The binder covers a surface made mostly of β-strands and edged by loops, where hydrophobic side chains lie among charged and polar ones. This surface belongs to a hypervirulence associated TUDOR domain-containing protein from Pseudomonadota, and the binder is a nanobody of 120 residues. All structures and binding effects described here are computed, and none is measured.

Target sequence: MPLQSFKIGDIVSWNSEAGHVSGRIRAIHFTPFLVNGYQHHATLTEPQYEIESLKTAHIAFHKGSALTIGE

Starting nanobody: EVQLVESGGGVVQPGGSLRLSCAASGFTVSTAILYWYRQAAGIERELIARIFSGWPPAYVDSVKGRFTISRDNSENTMYLQMNSLRAEDTGLYYCAKQVTREGYYAEDIWGQGTLVTVSS

Modelled complex:
Amino acid sequence: MPLQSFKIGDIVSWNSEAGHVSGRIRAIHFTPFLVNGYQHHATLTEPQYEIESLKTAHIAFHKGSALTIGE
Amino acid sequence: EVQLVESGGGVVQPGGSLRLSCAASGFTVSTAILYWYRQAAGIERELIARIFSGWPPAYVDSVKGRFTISRDNSENTMYLQMNSLRAEDTGLYYCAKQVTREGYYAEDIWGQGTLVTVSS
């Protein structure tokens, strides 16, 4: 099975409560990190991505399994 | 409870400077995703700056080089330093915090705003 991976600069998309959203990957976490006081449990085999929304300046945090390449 | 209180607005001549403050309670600014927005009369709120740990600060083109977003973690406060002010900078300035649920934006929590007027 191919390992799902993305790189900084990739345009990706996901489904949210507000509908289909796309963004650009700005950072990748391979170890736990904090956002708003909550710890996100990124690992080497399940990294988490920080994504800047294309429509707004909001920031998303998703595992690769939640993301699709492209808008 | 999460609260944001803006201050530092006022009347200033073109070319002048102001520093806005956004005092936060109920959360720690150091790990938060924080914004400055402004709203001129008859216009939708405009995002002007974002600060988030680990990312470079972001600015709308119209304020780049003139405005600087920053924070002081010991005072739990975010700032907007506004230099070389112009008449088009007049408006109500809000700070905001992104609330994230399920890995993405759920809502913003807003302050009440502080008024900046640039006039001769």
């Amino acid at each position: 099975m191919p390992l799902q991976s993305f790189k900084i600069g990739d345009i990706v998309s996901w489904n949210s409560e507000a509908g289909h959203v796309s963004g650009r990957i700005r950072a990748i976490h391979f170890t736990p990190f904090l956002v708003n006081g909550y710890q996100h449990h990124a690992t080497l085999t399940e990294p988490q991505y920080e994504i800047e929304s294309l429509k707004t300046a909001h920031i998303a945090f998703h595992k690769g399994s939640a993301l699709t390449i492209g808008e | 409870e999460v609260q944001l209180v803006e201050s530092g607005g006022g009347v200033v001549q073109p070319g002048g400077s102001l520093r806005l403050s956004c005092a936060a309670s109920g959360f720690t600014v150091s790990t938060a995703i924080l914004y400055w927005y402004r709203q001129a009369a008859g216009i939708e709120r405009e995002l002007i700056a974002r600060i988030f740990s680990g990312w470079p600060p972001a600015y709308v083109d119209s304020v780049k080089g003139r405005f600087t977003i920053s924070r002081d973690n010991s005072e739990n406060t975010m700032y907007l330093q506004m230099n070389s002010l112009r008449a088009e900078d007049t408006g109500l300035y809000y700070c905001a915090k992104q609330v994230t649920r399920e890995g993405y934006y759920a809502e913003d929590i807003w302050g009440q705003g502080t008024l900046v007027t640039v006039s001769s």

Residues are numbered sequentially along each chain, without an antibody numbering scheme. In the starting model, CDR1 reaches the target's N36–G37 loop and the stretch from A57 to F61, CDR2 meets target E50, E52 and I59, and CDR3 extends from target H58 toward W14 and V21. The starting design is the first running best.

## Candidate 1: W55S+P57L

For the binder in complex with the target, W55S+P57L is predicted to enhance affinity. In CDR2, W55 lies against target R26, E50, E52 and I59 and hydrogen-bonds to E50. Serine gives up the packing but keeps a bond to E50, which suggests that a small polar group suffices beside these charged residues. Position 57 makes no lasting contact as proline or leucine, although an effect on loop shape is possible. Both mutations are carried forward.

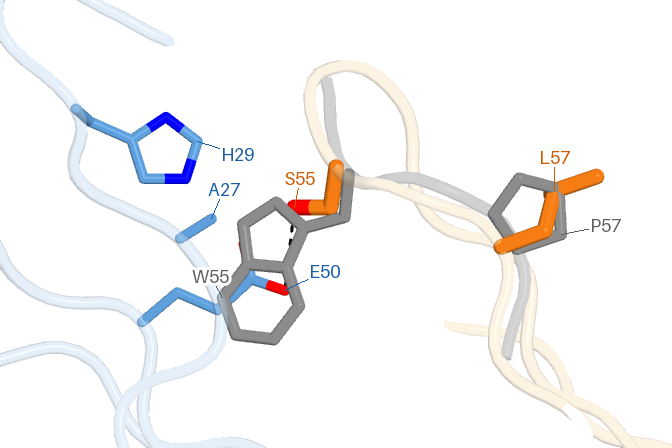
W55S+P57L near target A27, H29 and E50, with the old binder laid onto the new pose; old side chains are gray, new ones orange and target residues blue. Here and below, any dashes link polar atoms that lie close in one sampled model; the text goes by what most predictions agree on, which may be fewer bonds.

## Candidate 2: F52M+P56R

The F52M+P56R variant's predicted affinity is lower than that of the running best. In CDR2, methionine retains the contacts of F52 with target E50 and F61 but exchanges V35 for I59. Arginine replaces a marginally engaged proline and forms a salt bridge with target E50. The pose shifts, however, and binder T31 loses its bond to target G37, so the new charge pair apparently does not repay the disturbance.

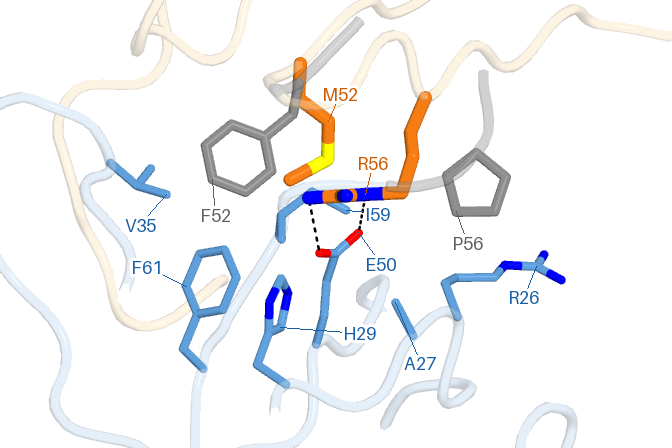
F52M+P56R with target R26, A27, H29, V35, E50, I59 and F61.

## Candidate 3: Y35L+R50M

As a result of Y35L+R50M, computed affinity decreases sharply. Y35 in CDR1 rests on target H58, while R50 in CDR2 pairs with target E52, bonds to the A57 backbone and touches I59. Leucine lacks the ring, and methionine can make neither polar link. The variant cannot be placed reliably on the target, and either loss could be responsible.

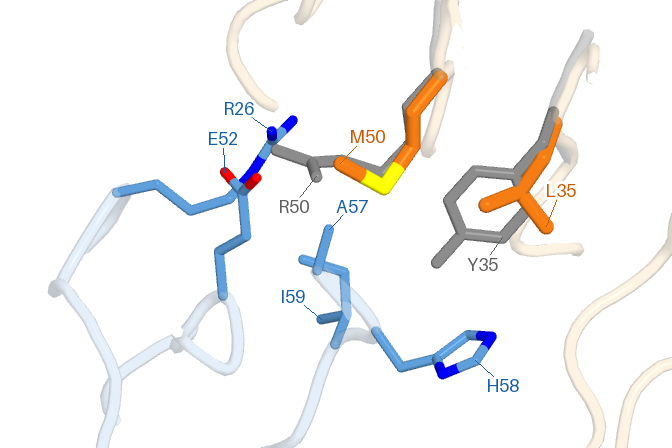
Y35L+R50M with target R26, E52, A57, H58 and I59.

## Candidate 4: S55Y+L57P

Judged against the running best, the S55Y+L57P variant's modelled hold is far looser. A bulky ring replaces the serine bonded to target E50, proline returns to the noncontacting position 57, and no dependable binding mode emerges. Crowding and a stiffer CDR2 are both plausible causes.

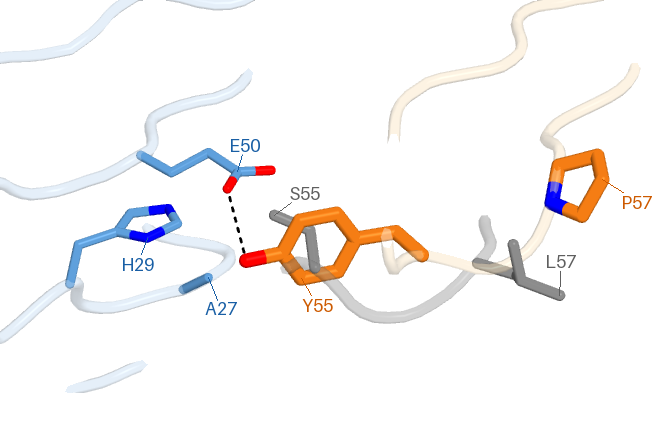
S55Y+L57P near target A27, H29 and E50.

## Candidate 5: S55M+E102R

With S55M+E102R, affinity is expected to fall steeply. Methionine lies against target R26, E50 and I59 but loses the serine's hydrogen bond to E50. Position 102 in CDR3 has no stable contact with either charge. Covering a carboxylate with a nonpolar chain may be costly, though an indirect effect of the charge reversal is not excluded.

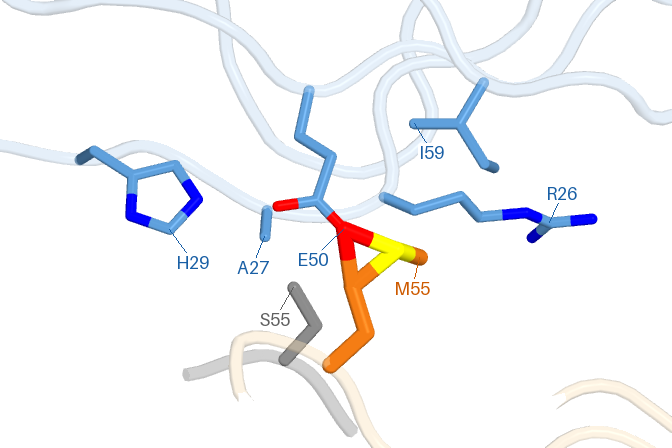
S55M with target R26, A27, H29, E50 and I59.

## Candidate 6: T31K+F52L

T31K+F52L is predicted to be a strongly affinity-reducing change. T31 in CDR1 touches target L34 and bonds to the backbone of N36 and G37, while F52 covers target V35, E50 and F61. The variant has no trustworthy pose, so one can only infer that a long lysine or a smaller leucine fits these sites poorly.

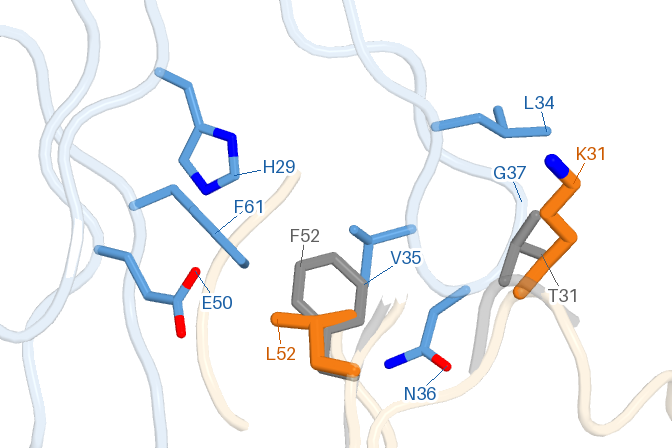
T31K+F52L with target H29, L34 to G37, E50 and F61.

## Candidate 7: K97N+D108E

Compared with the running best, the K97N+D108E variant has a higher computed affinity. The contacts of these CDR3 residues do not explain it, since position 97 still grazes target N36 and position 108 still touches and bonds to H58. Elsewhere, binder Y105 leaves target H58, and R101 newly rests on target V35 and Y38 and hydrogen-bonds to H40. The gain may therefore come from a rearranged loop. Both mutations are carried forward.

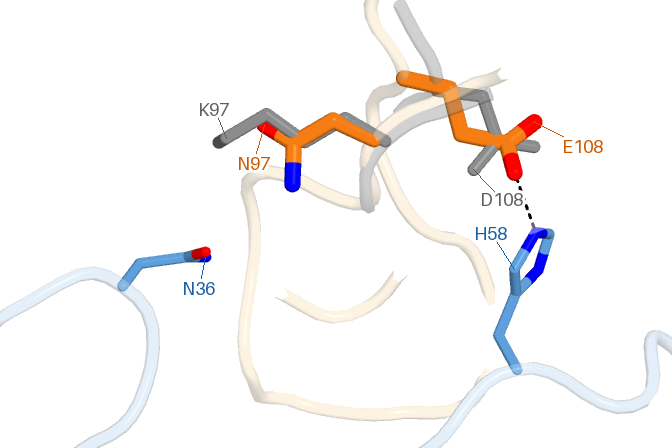
K97N+D108E beside target N36 and H58.

## Candidate 8: S55H+Y104N

As a result of S55H+Y104N, predicted affinity drops greatly. In the running best, S55 bonds to target E50, and Y104 in CDR3 lies on target A18, V21 and K55, with hydrogen bonds to K55 and T56. Histidine adds bulk at the first site and asparagine removes aromatic surface at the second. Either may matter, but the variant's placement is too uncertain to tell.

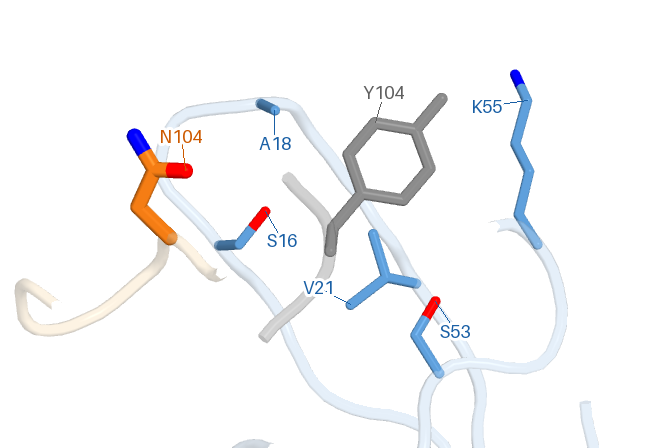
Y104N laid onto the earlier design's pose, with target S16, A18, V21, S53 and K55.

## Candidate 9: G103L+E108D

Judged against the running best, the G103L+E108D variant's predicted hold is firmer. G103 in CDR3 only brushes the target, whereas leucine settles among target W14, V21, S53, H58, I59 and A60. Filling this largely hydrophobic site is the likely benefit, since the restored D108 engages target H58 as glutamate does, but the two mutations are not tested separately. Binder Y35 and L47 also regain target A57. Both mutations are carried forward.

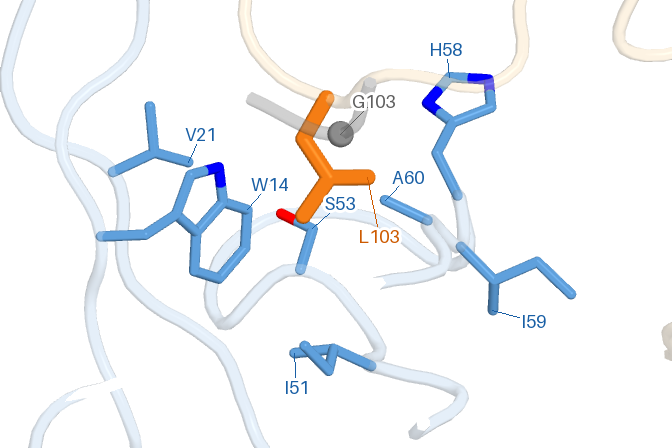
G103L among target W14, V21, I51, S53, H58, I59 and A60.

## Candidate 10: T31R+D108N

In the event of T31R+D108N, affinity is expected to decrease. Arginine keeps the contact with target L34 and the backbone bond to N36, but loses threonine's bond to G37. Asparagine still bonds to target H58 without lying against it. Binder R101 also releases target V35 and H40, and new contacts with target G19 and T56 seem insufficient compensation.

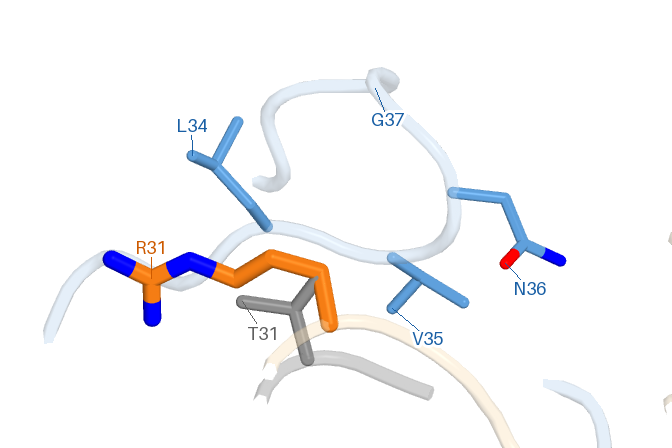
T31R beside target L34, V35, N36 and G37.

## Candidate 11: R101G+L103Y

In the modelled complex, R101G+L103Y is an affinity-reducing change. Glycine removes the side chain that reaches target V35, Y38 and H40, leaving only a glancing contact with I59. Tyrosine retains only V21 among the leucine's target partners, perhaps because its rigid ring cannot enter the same space. Binder E102 gains a hydrogen bond to target W14, apparently too little to offset these losses.

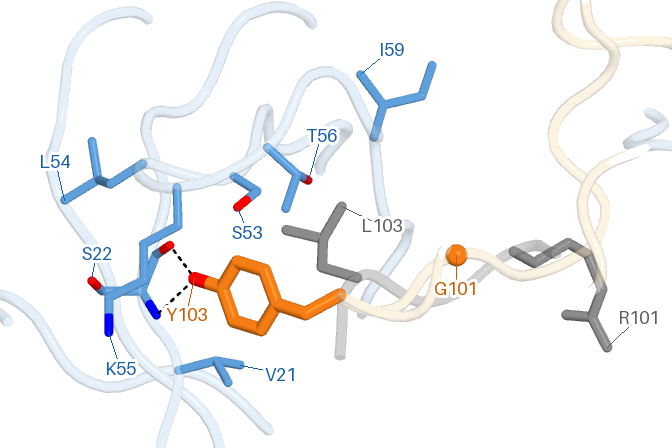
R101G+L103Y with target V21, S22, S53 to T56 and I59.

## Candidate 12: R50K+F52L

The R50K+F52L variant's computed affinity is far lower than the running best's. Lysine preserves the salt bridge with target E52 and the contact with I59, but not the bond to the A57 backbone. Leucine keeps target V35 and F61 while losing F33 and I59, and binder R101 loses its bond to H40. Conserving charge and hydrophobicity thus seems insufficient without arginine's branched head or phenylalanine's broad ring.

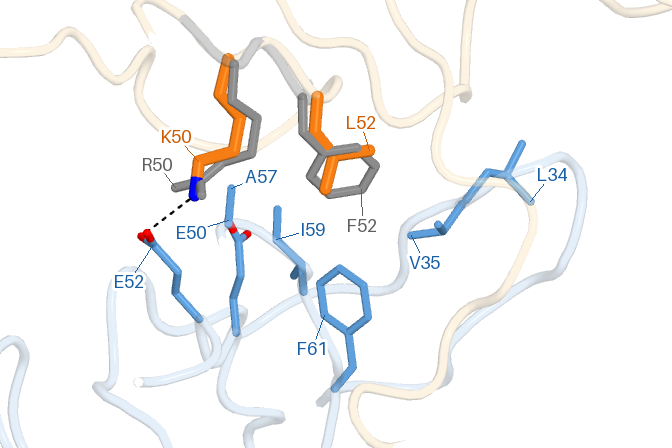
R50K+F52L with target L34, V35, E50, E52, A57, I59 and F61.

## Candidate 13: V99Q+Y104V

As a result of V99Q+Y104V, modelled affinity decreases. Position 99 in CDR3 loses its backbone hydrogen bond to target N36, and the short valine at 104 leaves target S16 and A18, merely skimming H58. Binder L103 also loses target I59, which suggests that the loop as a whole sits less well.

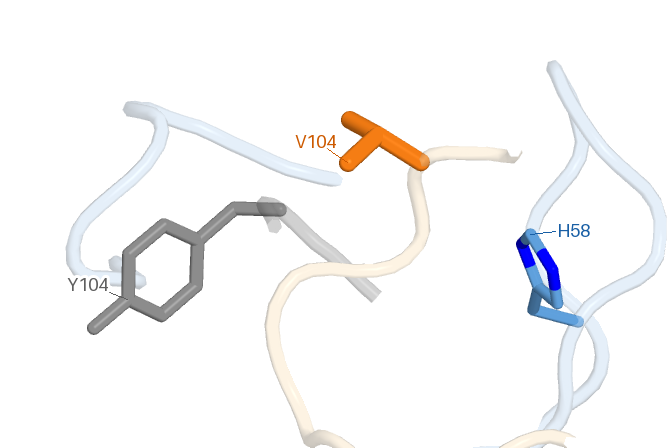
Y104V near target H58, with the old binder laid onto the new pose.

## Candidate 14: F52R+Q98Y

Against the running best, the F52R+Q98Y variant's predicted hold is much looser, and no reliable pose is found. F52 covers target F33, V35, I59 and F61, a nonpolar patch that probably suits a charge badly. Q98 in CDR3 links target N36, H58 and the I59 backbone, a role that a bulky tyrosine may be unable to fill.

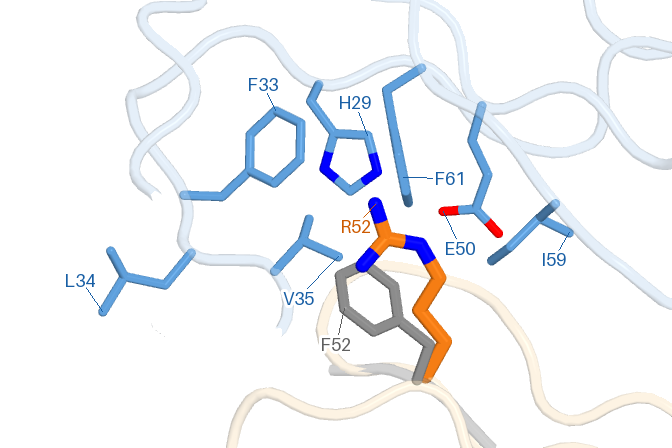
F52R laid onto the earlier design's pose, near target F33, V35, E50, I59 and F61.

## Candidate 15: G54K+Y104F

With G54K+Y104F, affinity is expected to stay about the same. G54 in CDR2 scarcely reaches target H29, and lysine finds no steady partner. Phenylalanine at 104 moves from target S16 and A18 into the site around W14, V21, I51 and I59. Because L103 already covers much of that site in the running best, the move may add little. Meanwhile, binder Y35 loses target A57 and F52 loses F33. The running best is retained.

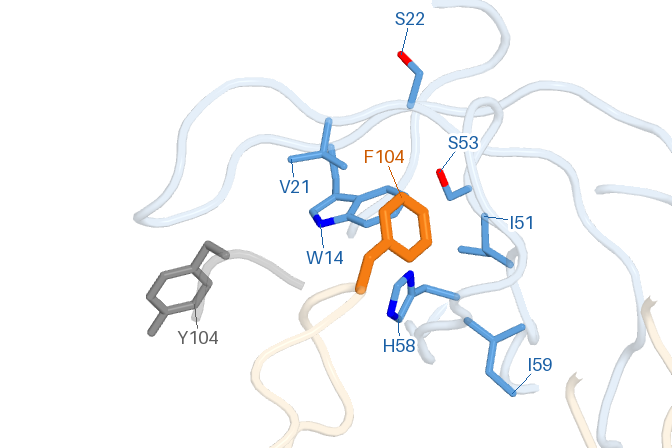
Y104F among target W14, V21, S22, I51, S53, H58 and I59, with the old binder laid onto the new pose.

## Candidate 16: R101G+L103G

R101G+L103G is predicted to reduce affinity. Neither glycine keeps a stable contact, so the arginine's grip on target V35, Y38 and H40 and the leucine's seat by W14 and V21 both disappear. Binder N97 gains a bond to target N36, but the lost packing, and perhaps a more flexible loop, appears to outweigh it.

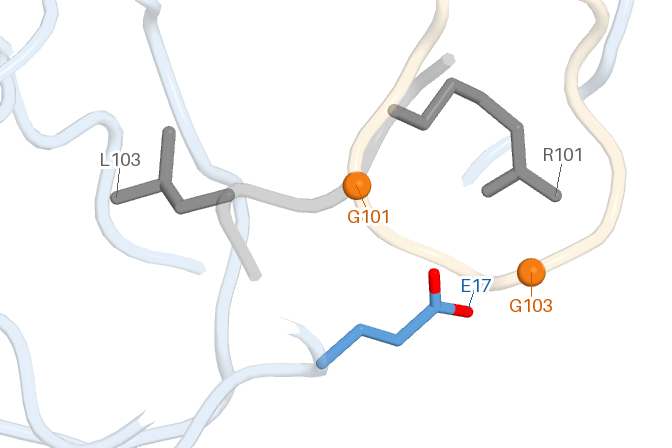
R101G+L103G near target E17, with the old binder laid onto the new pose.

## Candidate 17: T31R+D108I

The T31R+D108I variant's predicted affinity is far below that of the running best, and its position on the target is unresolved. The threonine that bonds to target G37 is gone, and isoleucine cannot replace aspartate's hydrogen bond to target H58. Candidate 10 differs only in having asparagine at 108 and suffers less, which points to a need for a polar partner for H58.

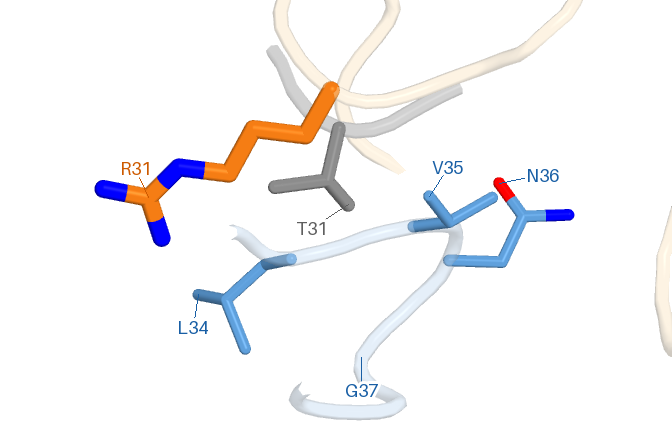
T31R with target L34, V35, N36 and G37.

## Candidate 18: T31Y+Y104T

As a result of T31Y+Y104T, computed affinity decreases greatly. Tyrosine at 31 keeps target L34 and the backbone bond to N36 but, like arginine, loses the bond to G37. Threonine at 104 leaves target S16 and A18 without finding another partner. Binder Y35 also loses its bond to target A57, and F52 its contact with F33, so the penalty may be spread across the interface.

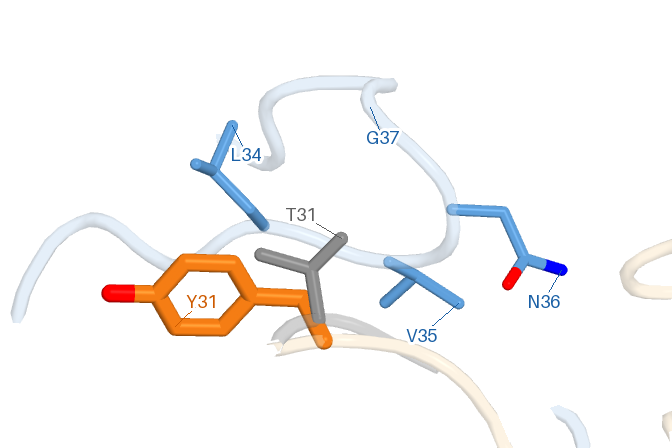
T31Y beside target L34, V35, N36 and G37.

## What the target favors

The overall best is candidate 9, which carries W55S+P57L+K97N+G103L relative to the start. It is predicted to bind far better than the starting design, and its interface is modelled with confidence.

Final nanobody: EVQLVESGGGVVQPGGSLRLSCAASGFTVSTAILYWYRQAAGIERELIARIFSGSPLAYVDSVKGRFTISRDNSENTMYLQMNSLRAEDTGLYYCANQVTRELYYAEDIWGQGTLVTVSS

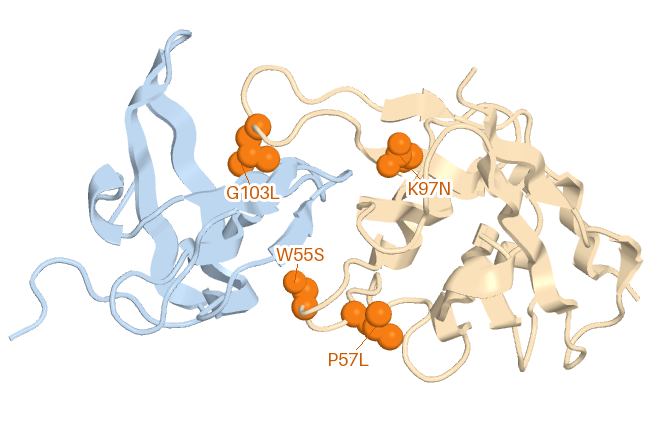
The final complex, with the target pale blue, the binder pale orange and side chains that differ from the start as orange spheres.

The predictions favor a binder that covers two hydrophobic sites: phenylalanine at 52 over target F33, V35, I59 and F61, and leucine at 103 against target W14, V21 and A60. Binder I33 supports the first site, Y35 covers target A57 and H58, and R101 extends the interface to target Y38 and H40. Position 104 fares best with an aromatic ring, either tyrosine or phenylalanine.

Around this packing, the models favor closely matched polar groups. These are threonine at 31 for the target's N36–G37 backbone, arginine at 50 for target E52 and A57, a small serine at 55 for target E50, glutamine at 98 for the target's I59 backbone, and aspartate or glutamate at 108 for target H58.

The predictions disfavor large residues at 31 or 55, replacement of R50 or F52, glycine at 101 and 103, small residues at 104 and a nonpolar residue at 108. Because the mutations come in pairs, most of these preferences remain inferences about individual positions.